Nanobody mutations at a cupin surface

Target, a cupin: MAEVSSGKPYLEMVLHDGSRIRTFDPKVDDAELVWHRDEKTRRIIVMEGYGWELQMDNKKPIDLLEGHSYTINRMEYHRIIKGDSTLVLRIIEV

Starting nanobody (VHH): DVQLQESGGGLVQAGGSLRLSCAASGSISGLYALGWWRQAPGKEREFVARIYLRRLKSLADSVKGRFTISIDSAENTLALQMNRLKPEDTAVYYCFAKDLNSYWGQGTQVTVSS

A model of the two together, with the target as the first chain:
Amino acid sequence: MAEVSSGKPYLEMVLHDGSRIRTFDPKVDDAELVWHRDEKTRRIIVMEGYGWELQMDNKKPIDLLEGHSYTINRMEYHRIIKGDSTLVLRIIEV
Amino acid sequence: DVQLQESGGGLVQAGGSLRLSCAASGSISGLYALGWWRQAPGKEREFVARIYLRRLKSLADSVKGRFTISIDSAENTLALQMNRLKPEDTAVYYCFAKDLNSYWGQGTQVTVSS
């Protein structure tokens, strides 16, 4: 049974290696994609998606490209900006 | 070490319906995606439908409103209900599953006669 995150704009499943699969529906309300920060540094890998962007605090948005990885340092504010497809991320805490 | 077994393919007249099933066995608890792809003669394999995390469904535009994807949790089977079939739906349909690796079934033939 897949893990459900109540009240969040995504669904998430923990894989057997400890990484997470996180999915976003392109019909998500933009207002739910809020600025936030995390206690641990994360490496994110775009498994699937089109048109989504990542924005780090005080920086221009960058494209989230399928097959590419991005590092989000601990305690750095960031958000994602909605694209045109389902977005599937693999998230590894380092 | 995931095994996928398709069933339910066959010959049907245009406008008819078929239901494909895919039984998954082995180390299935880590699968985060299940779906269906199809390949017509002389064409590349194309996406049909997919479920992420057993809940988030996505269908190709060409089948929206006609096909429905679902999971029967009691049997760990993936289903594709195909209604209002057209000759252009003729293809080999493949079950697909994913964890850190990709797994494919052997395929089941669907033929829609005009």

The site spanned several target strands and neighboring loops, mixing nonpolar residues such as Leu11, Met13, Ile21 and Val88 with charged ones such as Glu48. Numbering is sequential along each chain and follows no antibody scheme. Nothing was measured experimentally; all structures and outcomes were computational predictions.

Initially, the nanobody's CDR2 made most of the contacts. Its Arg50 formed a salt bridge with target Glu48, while its Tyr52 hydrogen-bonded to that glutamate and lay against target Thr23, Thr86 and Val88. Binder Leu53 covered target Leu11, Glu12 and Met13, and binder Arg54, Arg55 and Leu56 met target Met1, Leu11 and Asp25, respectively. Tyr32 in CDR1 rested on target Ile21, and Leu100 in CDR3 on target Leu15 and Arg90.

Round 1 put isoleucine in place of binder Leu53 and ranked worse than the starting design. The leucine had fitted against target Leu11, Glu12 and Met13, but the variant could not be placed reliably. Since the two side chains are isomers, shape probably mattered more than hydrophobicity.

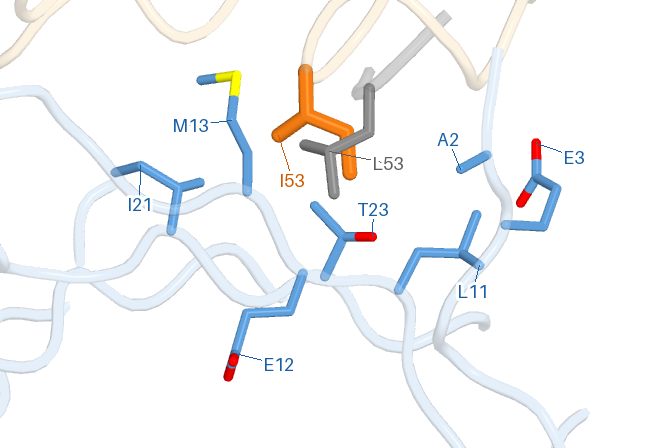
Isoleucine (orange) in place of Leu53 (gray), with target residues including Leu11, Glu12 and Met13 in blue. In every panel, a dashed line is a polar contact in that particular model; only those that persist from model to model count as bonds in the text.

Round 2, with aspartate in place of Ser29, was strongly favored by the calculation. The serine had only grazed target Met13, whereas the aspartate lay against target His16 and hydrogen-bonded to its backbone and side chain, plausibly anchoring CDR1. The nanobody shifted, and its Tyr32 gained hydrogen bonds to target Glu48 and the Met47 backbone, while its Arg50 lost the salt bridge. This became the current lead.

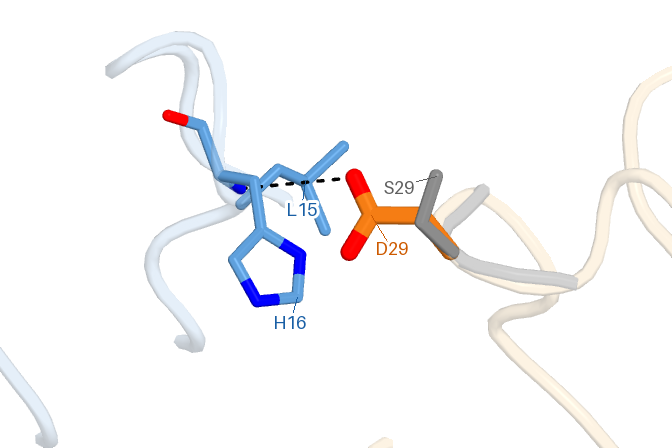
Aspartate in place of Ser29 near target Leu15 and His16, with the old binder laid onto the new pose.

Round 3 combined serine in place of Asp29, threonine in place of Leu31, and methionines in place of Leu34 and Leu53. It was far inferior to the current lead by the score. The pose moved, and the bonds to target His16 disappeared along with those from binder Tyr32. Binder Met53 kept most of the leucine's contacts and positions 31 and 34 had little or none, so losing the aspartate seemed the likeliest cause.

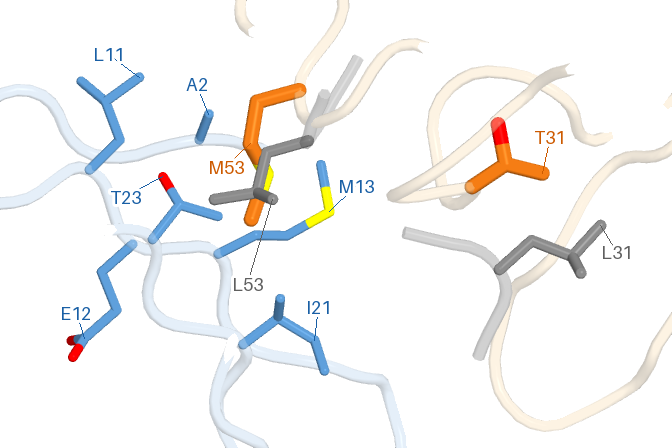
Methionine in place of Leu53 and threonine in place of Leu31, with target Glu12, Met13, Ile21 and Thr23.

Round 4 tried alanine in place of Gly30, lysine in place of Tyr32, tyrosine in place of Leu53 and valine in place of Leu100. The set was predicted to weaken binding greatly, and no dependable pose emerged. Binder Tyr32 and Leu53 had covered a largely nonpolar patch around target Ile21, where a charge or a bulkier ring might fit poorly.

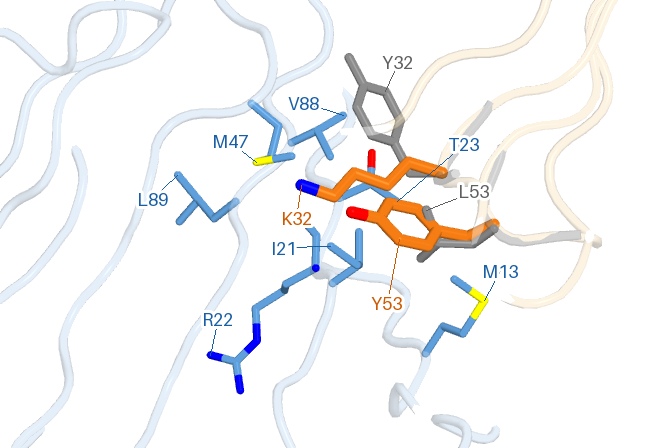
Tyrosine in place of Leu53 and lysine in place of Tyr32, overlaid on the earlier pose near target Met13, Ile21 and Val88.

Round 5 introduced methionine in place of Leu34, phenylalanine in place of Arg54, glutamate in place of Ser58 and arginine in place of Lys98, and it ranked worse. Binder Glu58 gained a hydrogen bond to target Thr86, and binder Arg98 a salt bridge to target Glu48. However, binder Asp29 and Tyr32 lost their bonds to the target backbone, which may have outweighed those gains.

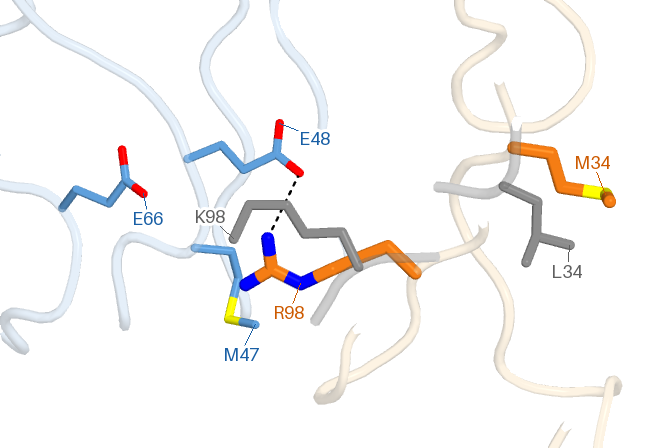
Arginine in place of Lys98 and methionine in place of Leu34, with target Met47, Glu48 and Glu66.

With methionine in place of Leu53 and glycine in place of Arg54, round 6 was expected to give a much weaker binder. Methionine retained the leucine's partners except target Thr23, and the arginine had made little contact. Yet the pose changed, and binder Asp29 came away from target His16. A more flexible CDR2 may have allowed the move.

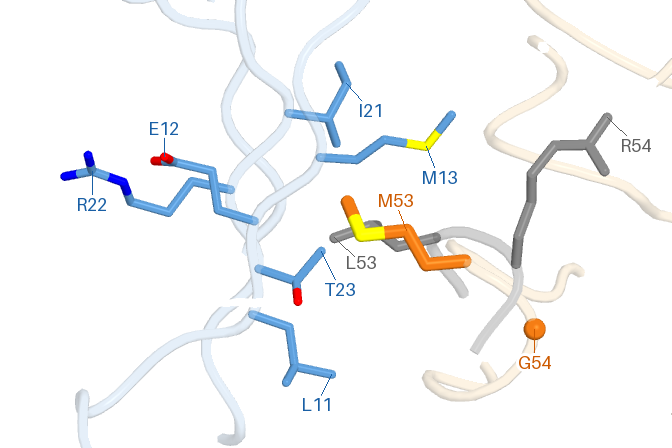
Methionine in place of Leu53 and glycine in place of Arg54, beside target Leu11, Glu12, Met13 and Ile21.

Round 7 carried arginine in place of Asp29, leucine in place of Gly30, glutamine in place of Tyr52 and methionine in place of Lys98. The calculation strongly disfavored it and left its placement uncertain. The side chains bonding to target His16 from position 29 and to target Glu48 from position 52 had both been replaced, so no single mutation could be blamed.

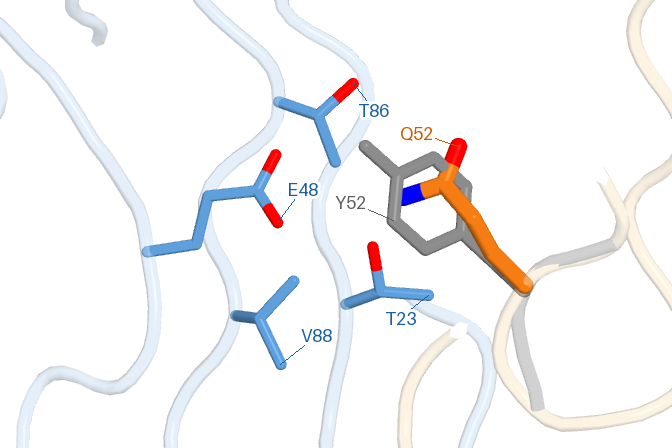
Glutamine in place of Tyr52, overlaid on the earlier pose near target Thr23, Glu48, Thr86 and Val88.

In round 8, glutamate in place of Arg55 ranked about the same and was not kept. Both side chains leaned on target Leu11, suggesting that this contact relied on their aliphatic stems and was indifferent to charge.

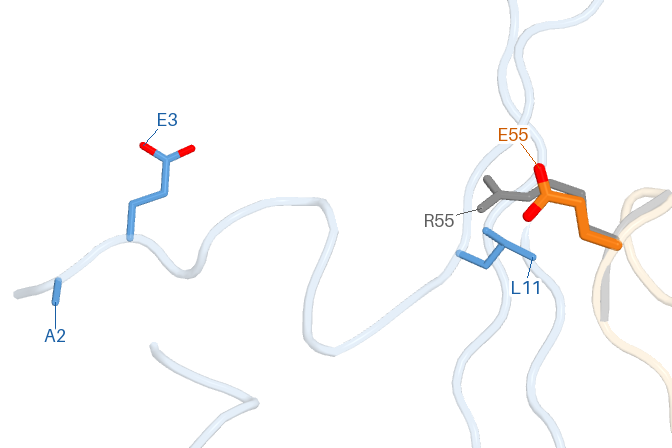
Glutamate in place of Arg55, with target Ala2, Glu3 and Leu11.

Round 9 placed isoleucine in place of Tyr32 and valine in place of Tyr52, and was far inferior by the score. Both tyrosines had touched target Val88 and hydrogen-bonded to target Glu48. The variant had no trustworthy pose, plausibly because short aliphatic side chains offer neither the reach of a ring nor a hydroxyl.

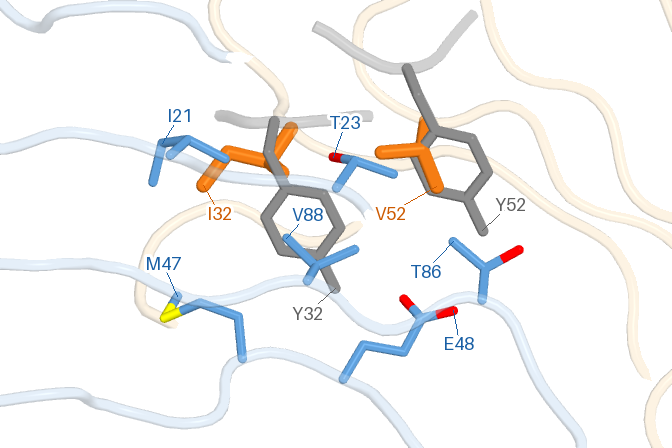
Isoleucine in place of Tyr32 and valine in place of Tyr52, with target Ile21, Met47, Glu48 and Val88.

Round 10 paired serine in place of Asp29 with leucine in place of Ala33 and ranked far worse. The serine only skimmed target His16, the leucine scarcely reached target Glu48, and binder Tyr32 lost its hydrogen bonds. As in round 3, giving up the hold on target His16 appeared costly.

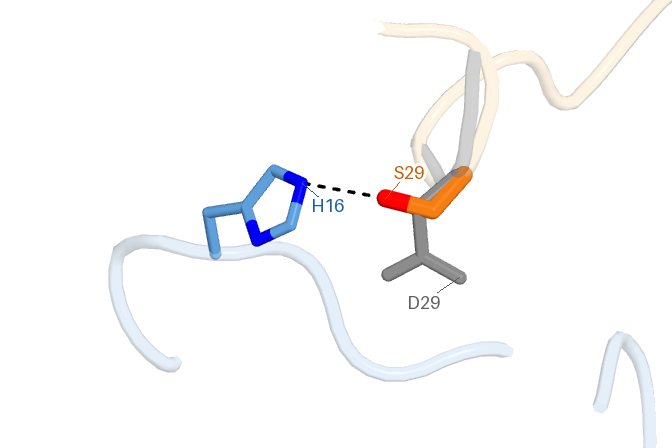
Serine in place of Asp29 beside target His16, with the old binder laid onto the new pose.

Round 11 used aspartate in place of Gly30 and glutamate in place of Ser58, a pair predicted to strengthen binding. Where glycine had merely brushed target Leu15, aspartate settled against it and took over the hydrogen bonds to target His16 from binder Asp29. Binder Glu58 reached target Thr86 with a hydrogen bond the shorter serine had not made. Either mutation could have contributed, and both entered the current lead.

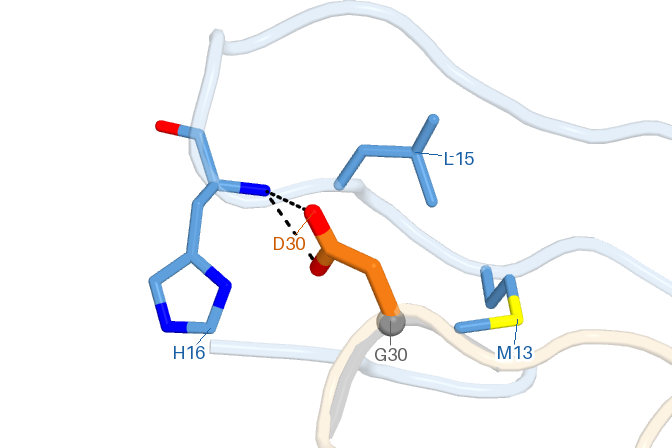
Aspartate in place of Gly30 near target Met13, Leu15 and His16, with the old binder laid onto the new pose.

Round 12 brought threonine in place of Ile28, serine in place of Asp29, isoleucine in place of Leu31 and glutamate in place of Arg55. It was superior by the score, and all four were carried forward. Binder Ser29 hydrogen-bonded to target His16, which the aspartate had by then only rested against; contacts at the other three positions were unchanged. With binder Asp30 holding the histidine, a neighboring carboxylate was perhaps redundant or repulsive.

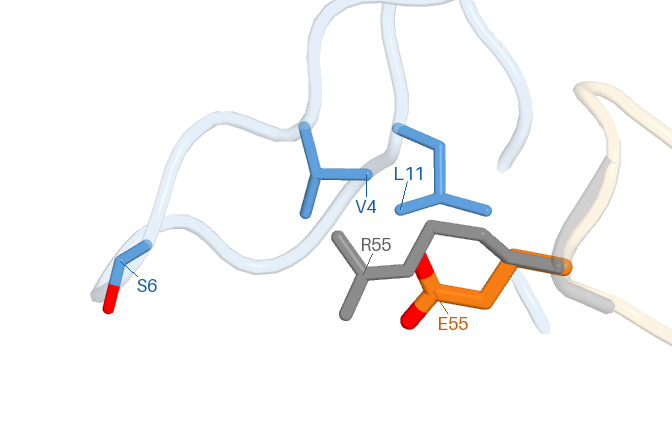
Glutamate in place of Arg55, with target Val4, Ser6 and Leu11.

Round 13 tested valine in place of Tyr32, isoleucine in place of Leu53, phenylalanine in place of Leu56 and lysine in place of Leu100. The variant was expected to be a far weaker binder and could not be positioned with confidence. The original residues had covered target Ile21, Met13, Asp25 and Leu15, respectively, so packing may have suffered across the site.

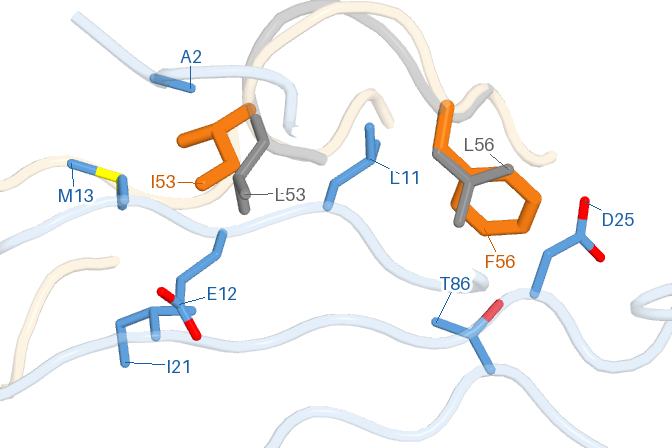
Isoleucine in place of Leu53 and phenylalanine in place of Leu56, overlaid on the earlier pose near target Leu11, Met13 and Asp25.

Round 14, with histidine in place of Ser29, serine in place of Asp30, isoleucine in place of Tyr52 and valine in place of Leu100, was heavily disfavored by the calculation. Positions 29 and 30 no longer hydrogen-bonded to target His16, and position 52 kept only target Thr23. The valine met target Met47 instead of Leu15 and Arg90. Renewed bonds from binder Tyr32 and Arg50 to target Glu48 evidently did not compensate.

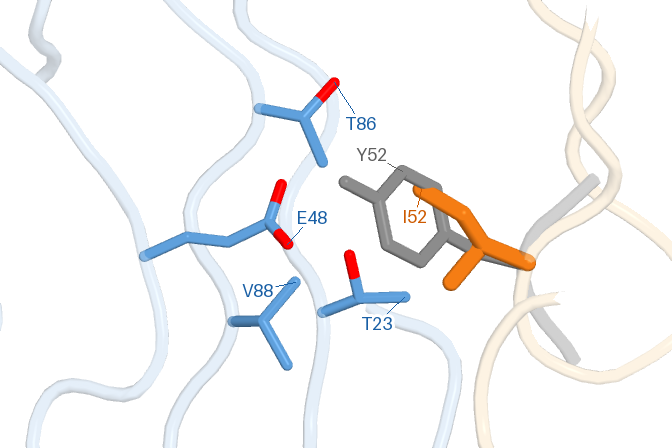
Isoleucine in place of Tyr52, with target Thr23, Glu48, Thr86 and Val88.

Round 15 combined valine in place of Leu53, lysine in place of Arg54, arginine in place of Lys98 and glycine in place of Asn101. It was roughly level by the score, and the current lead stayed. The smaller valine kept target Leu11 and Met13 but lost Ala2 and Glu12. Target Glu48 gained a salt bridge from binder Arg98 and a hydrogen bond from binder Tyr32, possibly offsetting that loss.

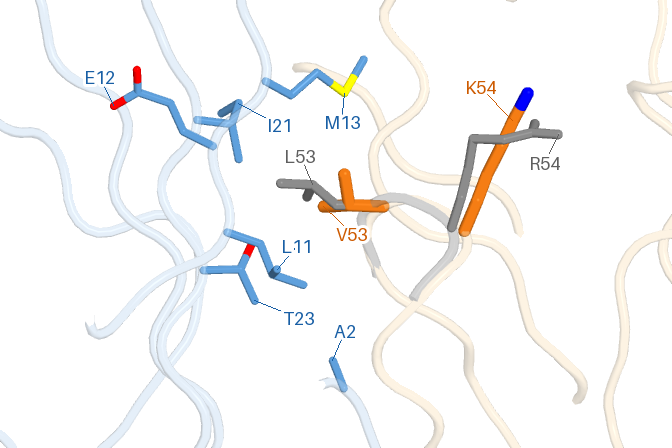
Valine in place of Leu53 and lysine in place of Arg54, with target Ala2, Leu11, Glu12 and Met13.

In round 16, glycine in place of Ser29 and arginine in place of Tyr52 were predicted to weaken binding. Glycine gave up the serine's bond to target His16. Arginine formed a salt bridge with target Glu48 but lacked the ring's contacts with target Thr23 and Val88, and binder Glu58 lost its hydrogen bond. Charge pairing apparently could not cover these losses.

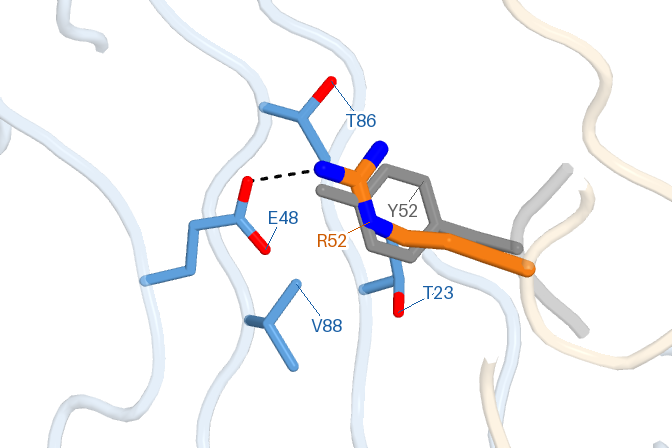
Arginine in place of Tyr52, with target Thr23, Glu48, Thr86 and Val88.

The best design overall came from round 12: DVQLQESGGGLVQAGGSLRLSCAASGSTSDIYALGWWRQAPGKEREFVARIYLRELKELADSVKGRFTISIDSAENTLALQMNRLKPEDTAVYYCFAKDLNSYWGQGTQVTVSS

It differed from the start by Thr28, Asp30, Ile31, Glu55 and Glu58, with position 29 back to serine. It ranked far better than the starting nanobody, and its interface was predicted with confidence.

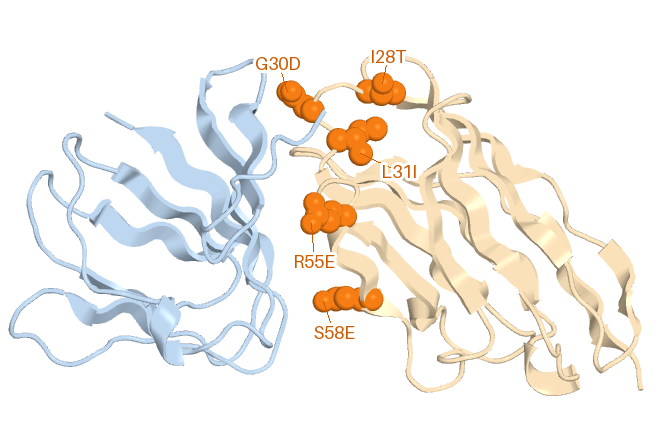
The final complex, with the target pale blue, the binder pale orange and side chains that differ from the start as orange spheres.

The predictions favored a CDR1 aspartate that hydrogen-bonded to the backbone and side chain of target His16, best placed at position 30 with serine at 29. They also favored keeping binder Tyr32 over target Ile21 and Val88, and binder Tyr52 where it could combine ring packing with a bond to target Glu48. Leucine suited position 53 against target Leu11 and Met13, although valine was tolerated in one combination. Binder Leu56, Glu58 and Leu100 completed the interface at target Asp25, Thr86 and Leu15, respectively, though none was tested alone, and position 55 accepted either charge. The calculations argued against losing the bonds to target His16, against isoleucine at position 53, and against combinations that replaced either tyrosine, even when a salt bridge was gained.